Engineer: What is the target?

Analyst: A putative oligoketide cyclase/lipid transport protein from Halieaceae, possibly just one domain of it. The site is a face of beta strands and nearby loops, with hydrophobic side chains among charged ones.

Engineer: Here is the target sequence: MIEINRSALLPYSARQLFDLVSEISAYPDYIPGCTGAKLLGQWERGVEAELTVSALGVKQSFATRNTVIDGQEIRMELLNGPLQHLVGRWLFKPLSDSACKIELNLIFETTGSLKKIAAKQLVERTSTTVVDALIQQAHKLFGRAS

The starting antibody Fv is: VH: QVQLTESGPGLVAPSQSLSITCTVSGFSLTSYDIHWVRQPPGKGLEWLVVIWPNDEKSYNSALKSRLSISKDNSKSQVFLKMNSLQTDDTAMYYCARRYYFDYWGQGTTLTVSS VL: DIELTQSPATLSVTPGDSVSLSCRASQSVSFLLHWYQQKSHESPRLLIKYASESMSGIPSRFSGSGSGTDFTLSINSVETEDFGMYFCQQSYSKPFTFGGGTKLEIK

Predicted starting complex, target first:
């Protein structure tokens, strides 16, 4: 298992950050390497979505089922993709009415096949930069220009 | 409606092979992994093997030399074979969906006895 | 292999009592721990996945907590239908393993 854990402290509310992360259709506009986002449908406790990522000339699509605890957590489970496991969660921990700690936990497994090695590299690269992209986007949407 | 159903021989002699089938409905084997789990009488649960949507397989290493798994996506069937059966292979055998086992079959009892 | 140790082995209670069942992993499993109920002569039933996510149709008196190595299944106000075996299971590392179980029985 490969485990990626990232966090950030932001001067924005949990609601603002939750709503930002929940808008998956906007991801190609600001997340490096994300070239597509498609809502596949809704289910009882969230949505199913497909993201397309591209890095180092490799393009892969990941379909996930997202389970939502409104304003608090988004849990993501791989439905289709090049990996045997991919599970993740976003946590939105309020520090105050106007400050929040966001956390991303991703846990996944790859095999030794060449195609899966390339997909592993894509997931690792995308996941290590996604928090930074969200921070920059949050500043653009919710921050004050000087 | 999601369902899984196991079918197997019931009683088998030592040193023979087990063949059991899991028939699924309500979902596609091209989208979901299927696992085999067994429960010996009076004991806990033991994970045996998985077949992934892309036909890759992962085995409990303690049993790998005796297990094989395959599937037929068009028939919605998963096949488990276990060779060289011994009396301590006597157990309830379940198939289950996903690695957190959200749906289980009702199980099929295997008794290994002379 | 990751060993899951459940305690107590048996828990005798009266309906209406609130109880906690423990599962301890021999190494971190992050949040990839799942809880099952198994009644006599039945297949296991998934109650909680990913440490704390209750499955659809599971009574709200069941809840899960924990991360890493220490996990708890809580049952508030036990009902007569809750008696049976409870297992934890990890999906962090192969082979996937189960705890030895906690038997919940009437006092």
């Amino acid at each position: 298992m490969i485990e990626i854990n990232r966090s950030a402290l932001l001067p924005y509310s949990a609601r603002q950050l939750f709503d930002l992360v929940s808008e998956i259709s906007a991801y190609p506009d600001y997340i490096p390497g994300c070239t597509g986002a498609k809502l596949l449908g809704q289910w009882e406790r969230g949505v199913e979505a497909e993201l397309t990522v591209s890095a180092l000339g490799v393009k892969q699509s990941f379909a996930t089922r997202n389970t939502v605890i409104d304003g608090q957590e988004i849990r993501m489970e791989l439905l289709n993709g090049p990996l045997q496991h991919l599970v993740g969660r976003w946590l939105f921990k309020p520090l105050s009415d106007s400050a929040c700690k966001i956390e991303l936990n991703l846990i996944f497994e790859t095999t030794g096949s060449l195609k899966k090695i390339a997909a592993k590299q894509l997931v690792e690269r995308t996941s290590t930069t996604v928090v930074d992209a969200l921070i920059q986007q949050a500043h653009k949407l919710f921050g004050r220009a000087s | 409606q999601v369902q899984l159903t196991e079918s197997g021989p019931g009683l088998v002699a030592p040193s023979q092979s087990l063949s059991i089938t899991c028939t699924v409905s309500g979902f596609s084997l091209t989208s979901y992994d299927i696992h085999w789990v067994r429960q010996p009488p009076g004991k806990g649960l033991e994970w045996l093997v998985v077949i992934w949507p892309n036909d890759e397989k992962s085995y409990n290493s303690a049993l790998k030399s005796r297990l094989s798994i395959s599937k037929d996506n068009s028939k919605s069937q998963v096949f488990l074979k276990m060779n060289s059966l011994q009396t301590d292979d006597t157990a309830m055998y379940y198939c289950a969906r996903r690695y957190y086992f959200d749906y289980w079959g009702q199980g099929t009892t295997l008794t290994v006895s002379s | 292999d990751i060993e899951l140790t459940q305690s107590p082995a048996t828990l005798s209670v009266t309906p209406g009592d609130s109880v906690s069942l423990s599962c301890r992993a021999s190494q971190s499993v992050s949040f990839l721990l799942h809880w099952y109920q198994q009644k006599s002569h039945e297949s296991p039933r998934l109650l909680i996945k990913y440490a704390s996510e209750s499955m659809s149709g599971i009574p709200s008196r069941f809840s899960g907590s924990g991360s890493g190595t220490d996990f708890t299944l809580s049952i508030n106000s036990v009902e007569t239908e809750d008696f049976g075996m409870y297992f934890c299971q990890q999906s962090y590392s192969k082979p996937f393993t189960f705890g030895g179980g906690t038997k919940l029985e009437i006092k």

Where does it sit?

Analyst: Its light chain covers target V87 and I107, with salt bridges to R45, R75, E77 and E109. Its heavy chain reaches E77, Q84, H85, T111 and K116. Numbering is sequential along each chain, and residues without a heavy or light label are the target's. All structures and binding outcomes here are computed predictions, not measurements.

Engineer: Each design is compared with the best so far, the template. What does heavy S31R do in CDR-H1?

Analyst: Predicted binding is about the same, so the template stays. The serine has no steady contact, and the longer arginine only grazes L40, E50, A63, L79 and N80.

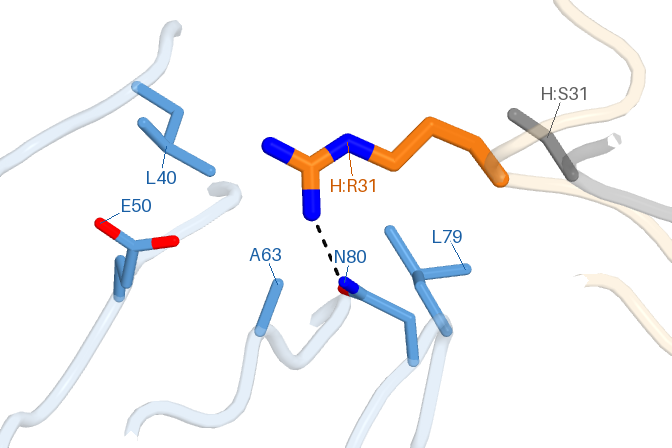
Heavy S31R near L40, E50, A63, L79 and N80, with the old side chain gray, the new one orange and target residues blue. Throughout, dashed lines are the polar contacts of just the one model drawn; a bond that most other predictions lack is treated as absent in the text.

Engineer: And heavy D33E, in the same loop?

Analyst: It is predicted to improve binding and enters the template. The aspartate has no stable partner, while glutamate, one carbon longer, just brushes H85. So faint a contact hardly explains the gain.

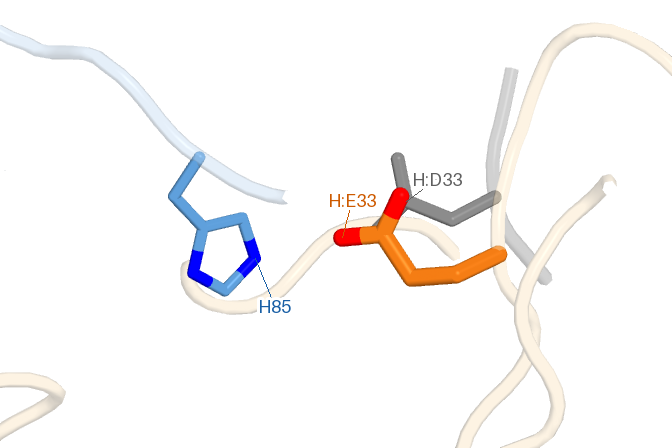
Heavy D33E beside target H85.

Engineer: What about light K49S/Y50L/S91Y, spanning the framework, CDR-L2 and CDR-L3?

Analyst: The set is predicted to impair binding severely. In the template, light K49 pairs with E77, light Y50 makes a backbone hydrogen bond with R75 and rests on V87, and light S91 skims M1. The variant cannot be placed reliably, so its contacts are unknown.

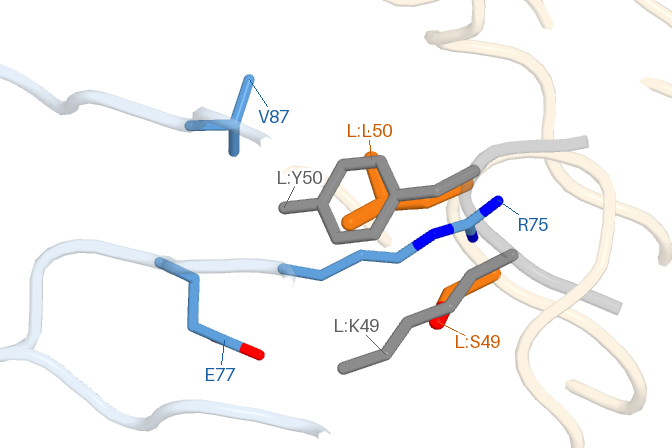
Light K49S/Y50L with target R75, E77 and V87.

Engineer: How does heavy W52Y, in CDR-H2, fare with light S30L/Y50Q?

Analyst: Together they are predicted to impair binding greatly. Heavy Y52 keeps the tryptophan's contact with Q84 but loses H85. Light L30, in CDR-L1, presses on E3 and I107, which serine only grazes, and light Q50 keeps the R75 bond but leaves V87. No single substitution can be blamed.

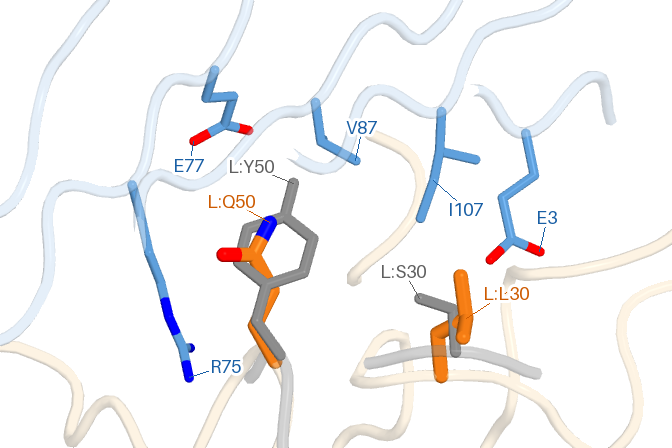
Light S30L/Y50Q with target E3, R75, E77, V87 and I107.

Engineer: What happens with light Y50G?

Analyst: Predicted binding barely changes, and the template stands. The backbone bond with R75 survives without the ring. Heavy Y99 takes up packing on V87 and light K49 and light E53 gain R75 contacts, which may compensate.

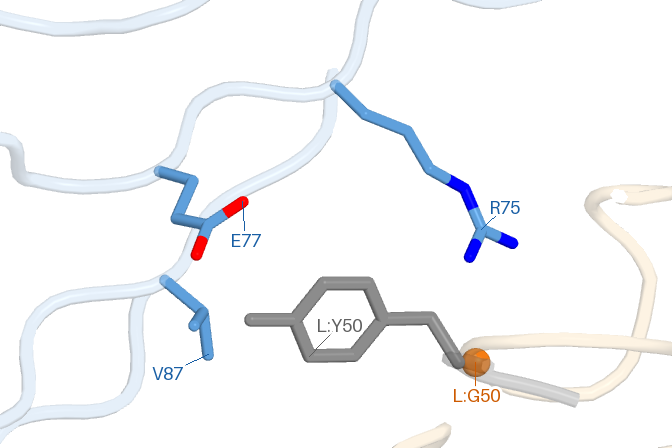
Light Y50G with target R75, E77 and V87.

Engineer: And heavy W52Y alone?

Analyst: This is predicted to improve binding and joins heavy D33E in the template. Tyrosine gives up H85 but stays on Q84, and its hydroxyl bonds to E109. Heavy N54 gains a bond to Q84, and heavy Y99 reaches M1 and E109, so a richer polar network may be responsible. The earlier triple's loss therefore seems to involve its light substitutions.

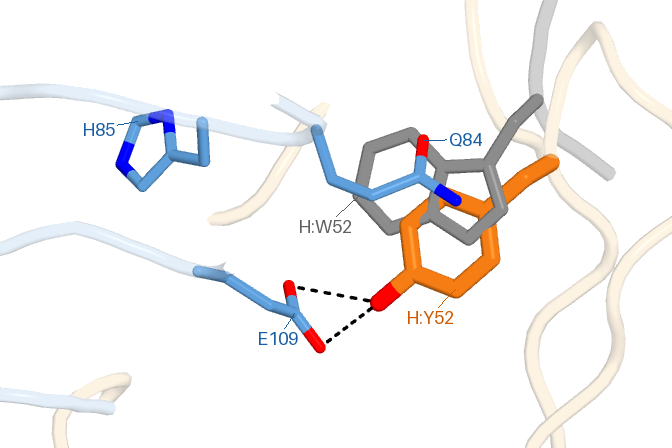
Heavy W52Y with target Q84, H85 and E109.

Engineer: What does light Y50S do?

Analyst: It is predicted to impair binding sharply. The R75 bond remains, but the tyrosine's V87 packing and its hydrogen bond to H85 in this template disappear. Heavy Y99 also loses M1 and E109. Since glycine is tolerated on the earlier template, losing the ring cannot be the whole explanation.

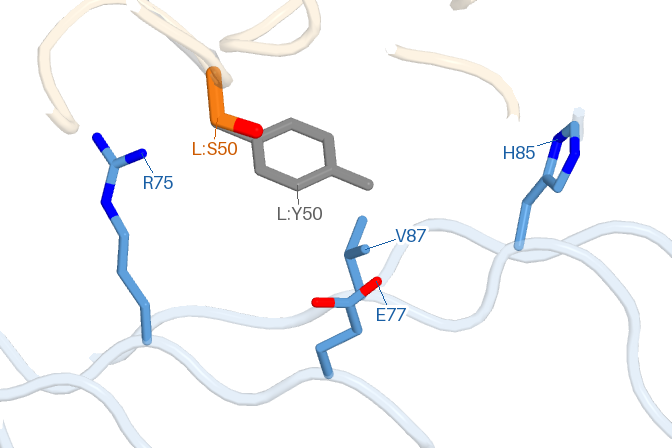
Light Y50S with target R75, E77, H85 and V87.

Engineer: How about heavy E56L, in CDR-H2?

Analyst: Here too, the substitution is predicted to impair binding greatly. Glutamate hydrogen-bonds to Q84 and the G112 backbone, whereas leucine only packs against T111. Heavy Y99 again loses M1 and E109. This edge of the site appears to want a hydrogen-bond acceptor.

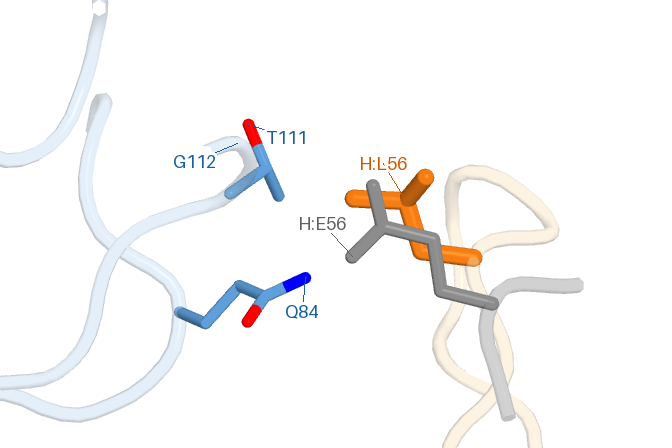
Heavy E56L with target Q84, T111 and G112.

Engineer: What about heavy R98K/Y100D in CDR-H3, with light F31W in CDR-L1?

Analyst: The combination is predicted to improve binding and becomes the template. Heavy K98 preserves the salt bridge with E77. Heavy D100 replaces tyrosine's packing and hydrogen bond there with a nearby like charge, normally unfavorable. Light W31 still covers V87, G88 and R89, trades I107 for R75, and hydrogen-bonds to N105. A broad ring with a donor plausibly suits that surface, but its contribution is not isolated.

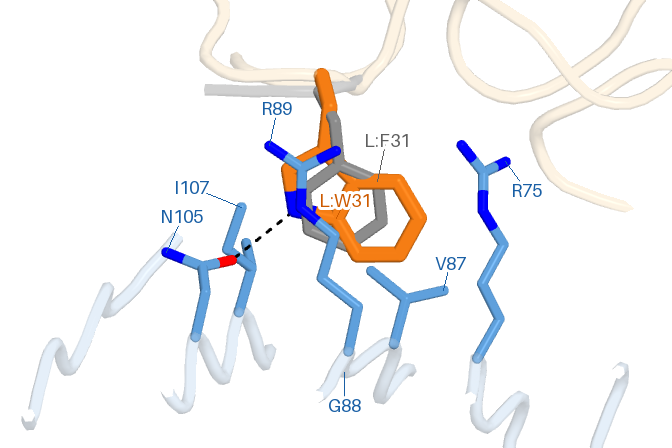
Light F31W with target R75, V87, G88, R89, N105 and I107.

Engineer: And heavy Y99F with light S52T/Y92F, across CDR-H3, CDR-L2 and CDR-L3?

Analyst: These are predicted to impair binding and are dropped. Heavy F99 keeps H85 but loses M1 and the bond to E109. Light F92, also lacking a hydroxyl, loses its E3 bond while packing on I107 and now M1. Light T52 retains serine's bond to R75. Any of them could contribute.

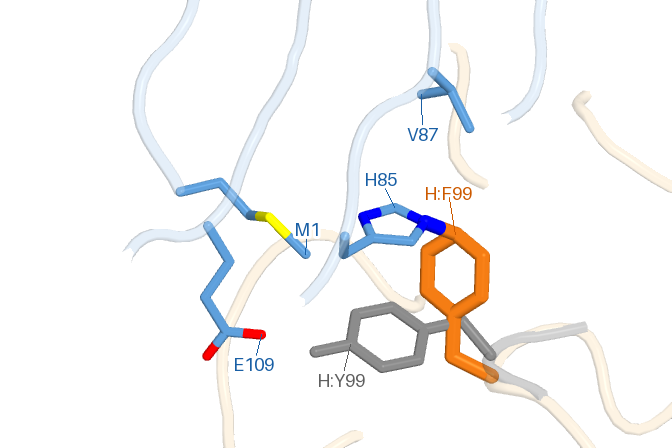
Heavy Y99F with target M1, H85, V87 and E109.

Engineer: What does light K49Y do in the framework?

Analyst: It is predicted to impair binding severely. The lysine's salt bridge with E77 vanishes, and tyrosine merely brushes W43. A neutral ring seems a poor replacement for that charge.

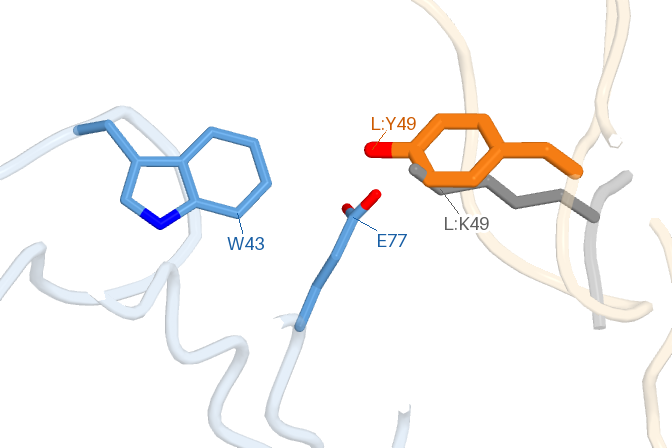
Light K49Y with target W43 and E77.

Engineer: How does light Y50I fare?

Analyst: Isoleucine is predicted to impair binding greatly. It keeps the backbone bond with R75 but loses V87. Heavy Y99 swaps M1 and E109 for E77 and V87, so the cost may lie partly in disturbing that neighbor.

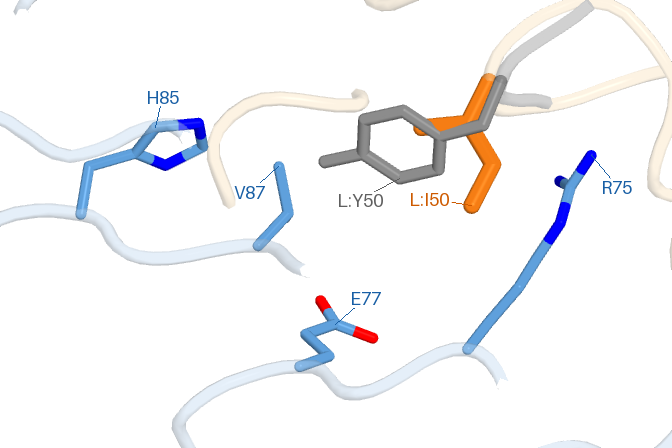
Light Y50I with target R75, E77, H85 and V87.

Engineer: And light Y92F alone?

Analyst: Predicted binding is essentially unchanged, so the template keeps tyrosine. The E3 bond goes, while the ring holds I107 and adds M1. The hydroxyl looks dispensable, which points to heavy Y99F, light S52T or a combined effect in that triple's loss.

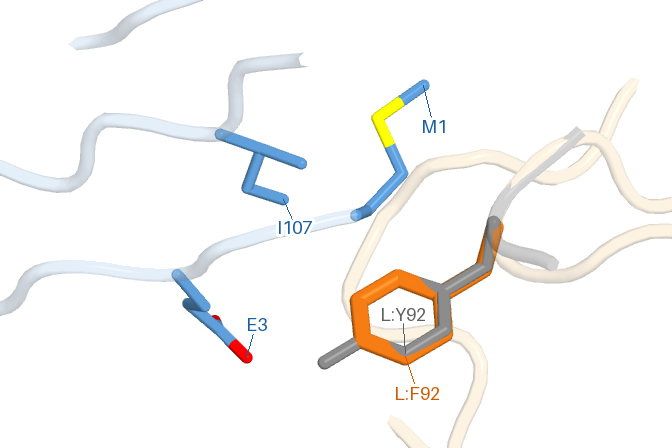
Light Y92F with target M1, E3 and I107.

Engineer: What about light K49N?

Analyst: This is predicted to impair binding sharply. Short, neutral asparagine loses the E77 salt bridge and only grazes R75. The antibody shifts, and heavy E56 and heavy Y99 lose their bonds to G112 and E109. Polarity alone apparently cannot replace lysine.

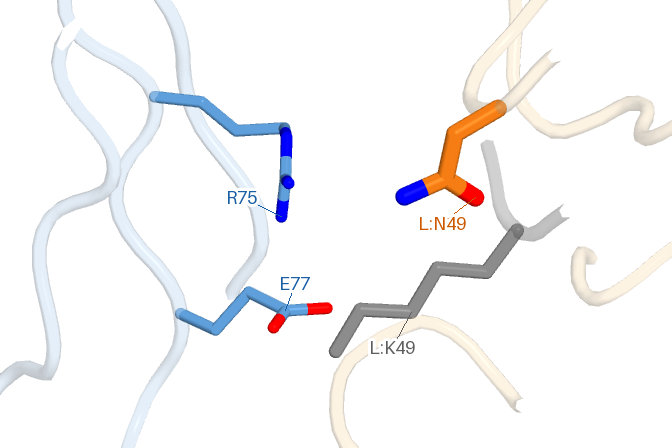
Light K49N with target R75 and E77.

Engineer: What happens with heavy Y99R?

Analyst: Predicted binding holds about level, and the template stays. Arginine gives up M1 but still packs on H85, adds a hydrogen bond to it, and turns the E109 bond into a salt bridge. Either side chain seems able to link these two residues.

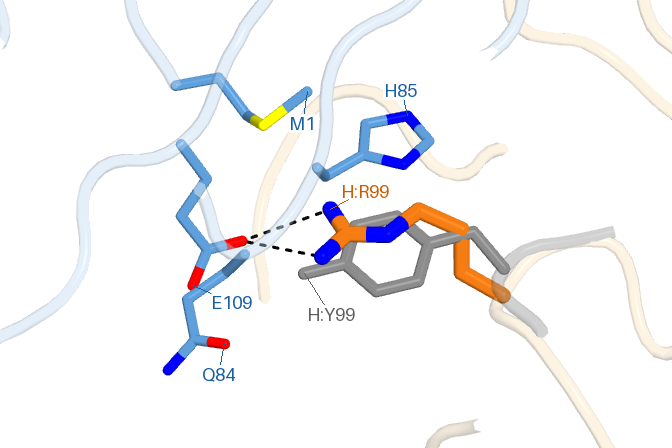
Heavy Y99R with target M1, Q84, H85 and E109.

Engineer: And heavy Y52H/E56Y/Y99S?

Analyst: The three together are predicted to impair binding greatly. Heavy H52 stays on Q84 and adds a hydrogen bond. Heavy Y56 keeps T111 but loses the Q84 and G112 bonds, while heavy S99 loses M1 and E109 and scarcely reaches H85. The missing bonds are plausible causes, though their effects cannot be separated.

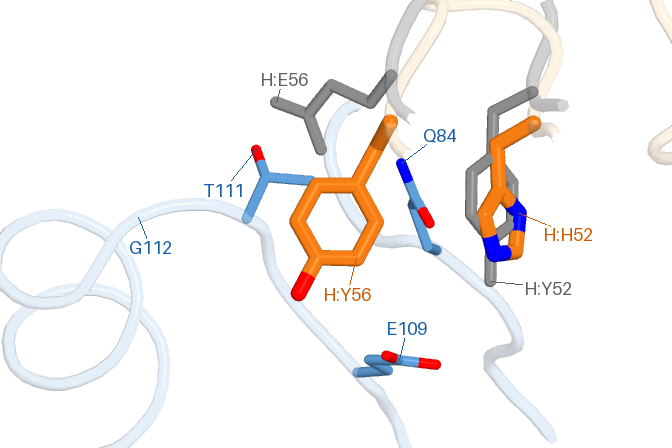
Heavy Y52H/E56Y with target Q84, E109, T111 and G112.

Engineer: What does light K94S do in CDR-L3?

Analyst: It is predicted to impair binding severely. Lysine forms a salt bridge with E109, whereas serine finds no lasting partner. Heavy Y99 loses its E109 bond too, suggesting that the lysine helps organize this corner.

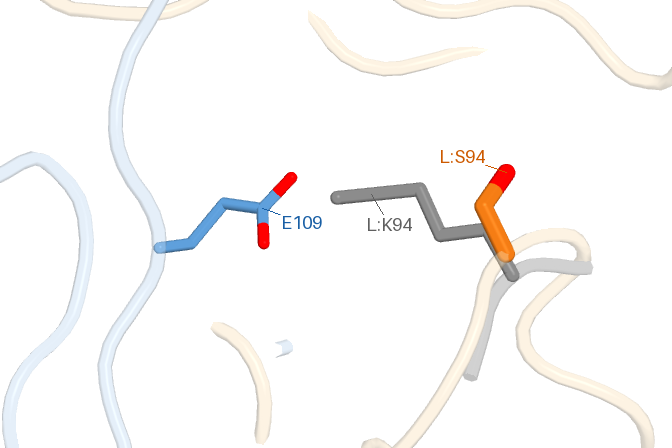
Light K94S beside target E109.

Engineer: Which design is best overall?

Analyst: The one with heavy D33E/W52Y/R98K/Y100D and light F31W. It is predicted to improve binding greatly over the start, with a confidently modelled interface.

Its sequence is: VH: QVQLTESGPGLVAPSQSLSITCTVSGFSLTSYEIHWVRQPPGKGLEWLVVIYPNDEKSYNSALKSRLSISKDNSKSQVFLKMNSLQTDDTAMYYCARKYDFDYWGQGTTLTVSS VL: DIELTQSPATLSVTPGDSVSLSCRASQSVSWLLHWYQQKSHESPRLLIKYASESMSGIPSRFSGSGSGTDFTLSINSVETEDFGMYFCQQSYSKPFTFGGGTKLEIK

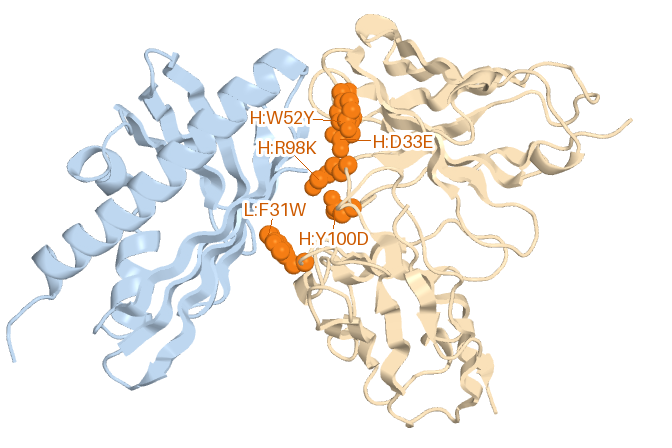
The final complex, with the target pale blue, the binder pale orange and side chains that differ from the start as orange spheres.

Engineer: So what does this target want from a binder?

Analyst: The predictions favor positive charges facing its glutamates: light K49 at E77, accompanied by heavy K98, and light K94 at E109. They favor an acceptor, heavy E56, for Q84 and G112, with heavy Y52 packing on Q84 and glutamate at heavy 33. Heavy 99 suits tyrosine or arginine, long enough to span H85 and E109.

Over V87 and I107, the favored design places light W31, light L32, light Y50 and a ring at light 92, either tyrosine or phenylalanine. The predictions argue against neutralizing either of those light lysines, making heavy 56 hydrophobic, or putting serine or isoleucine at light 50, where tyrosine remains the safest choice.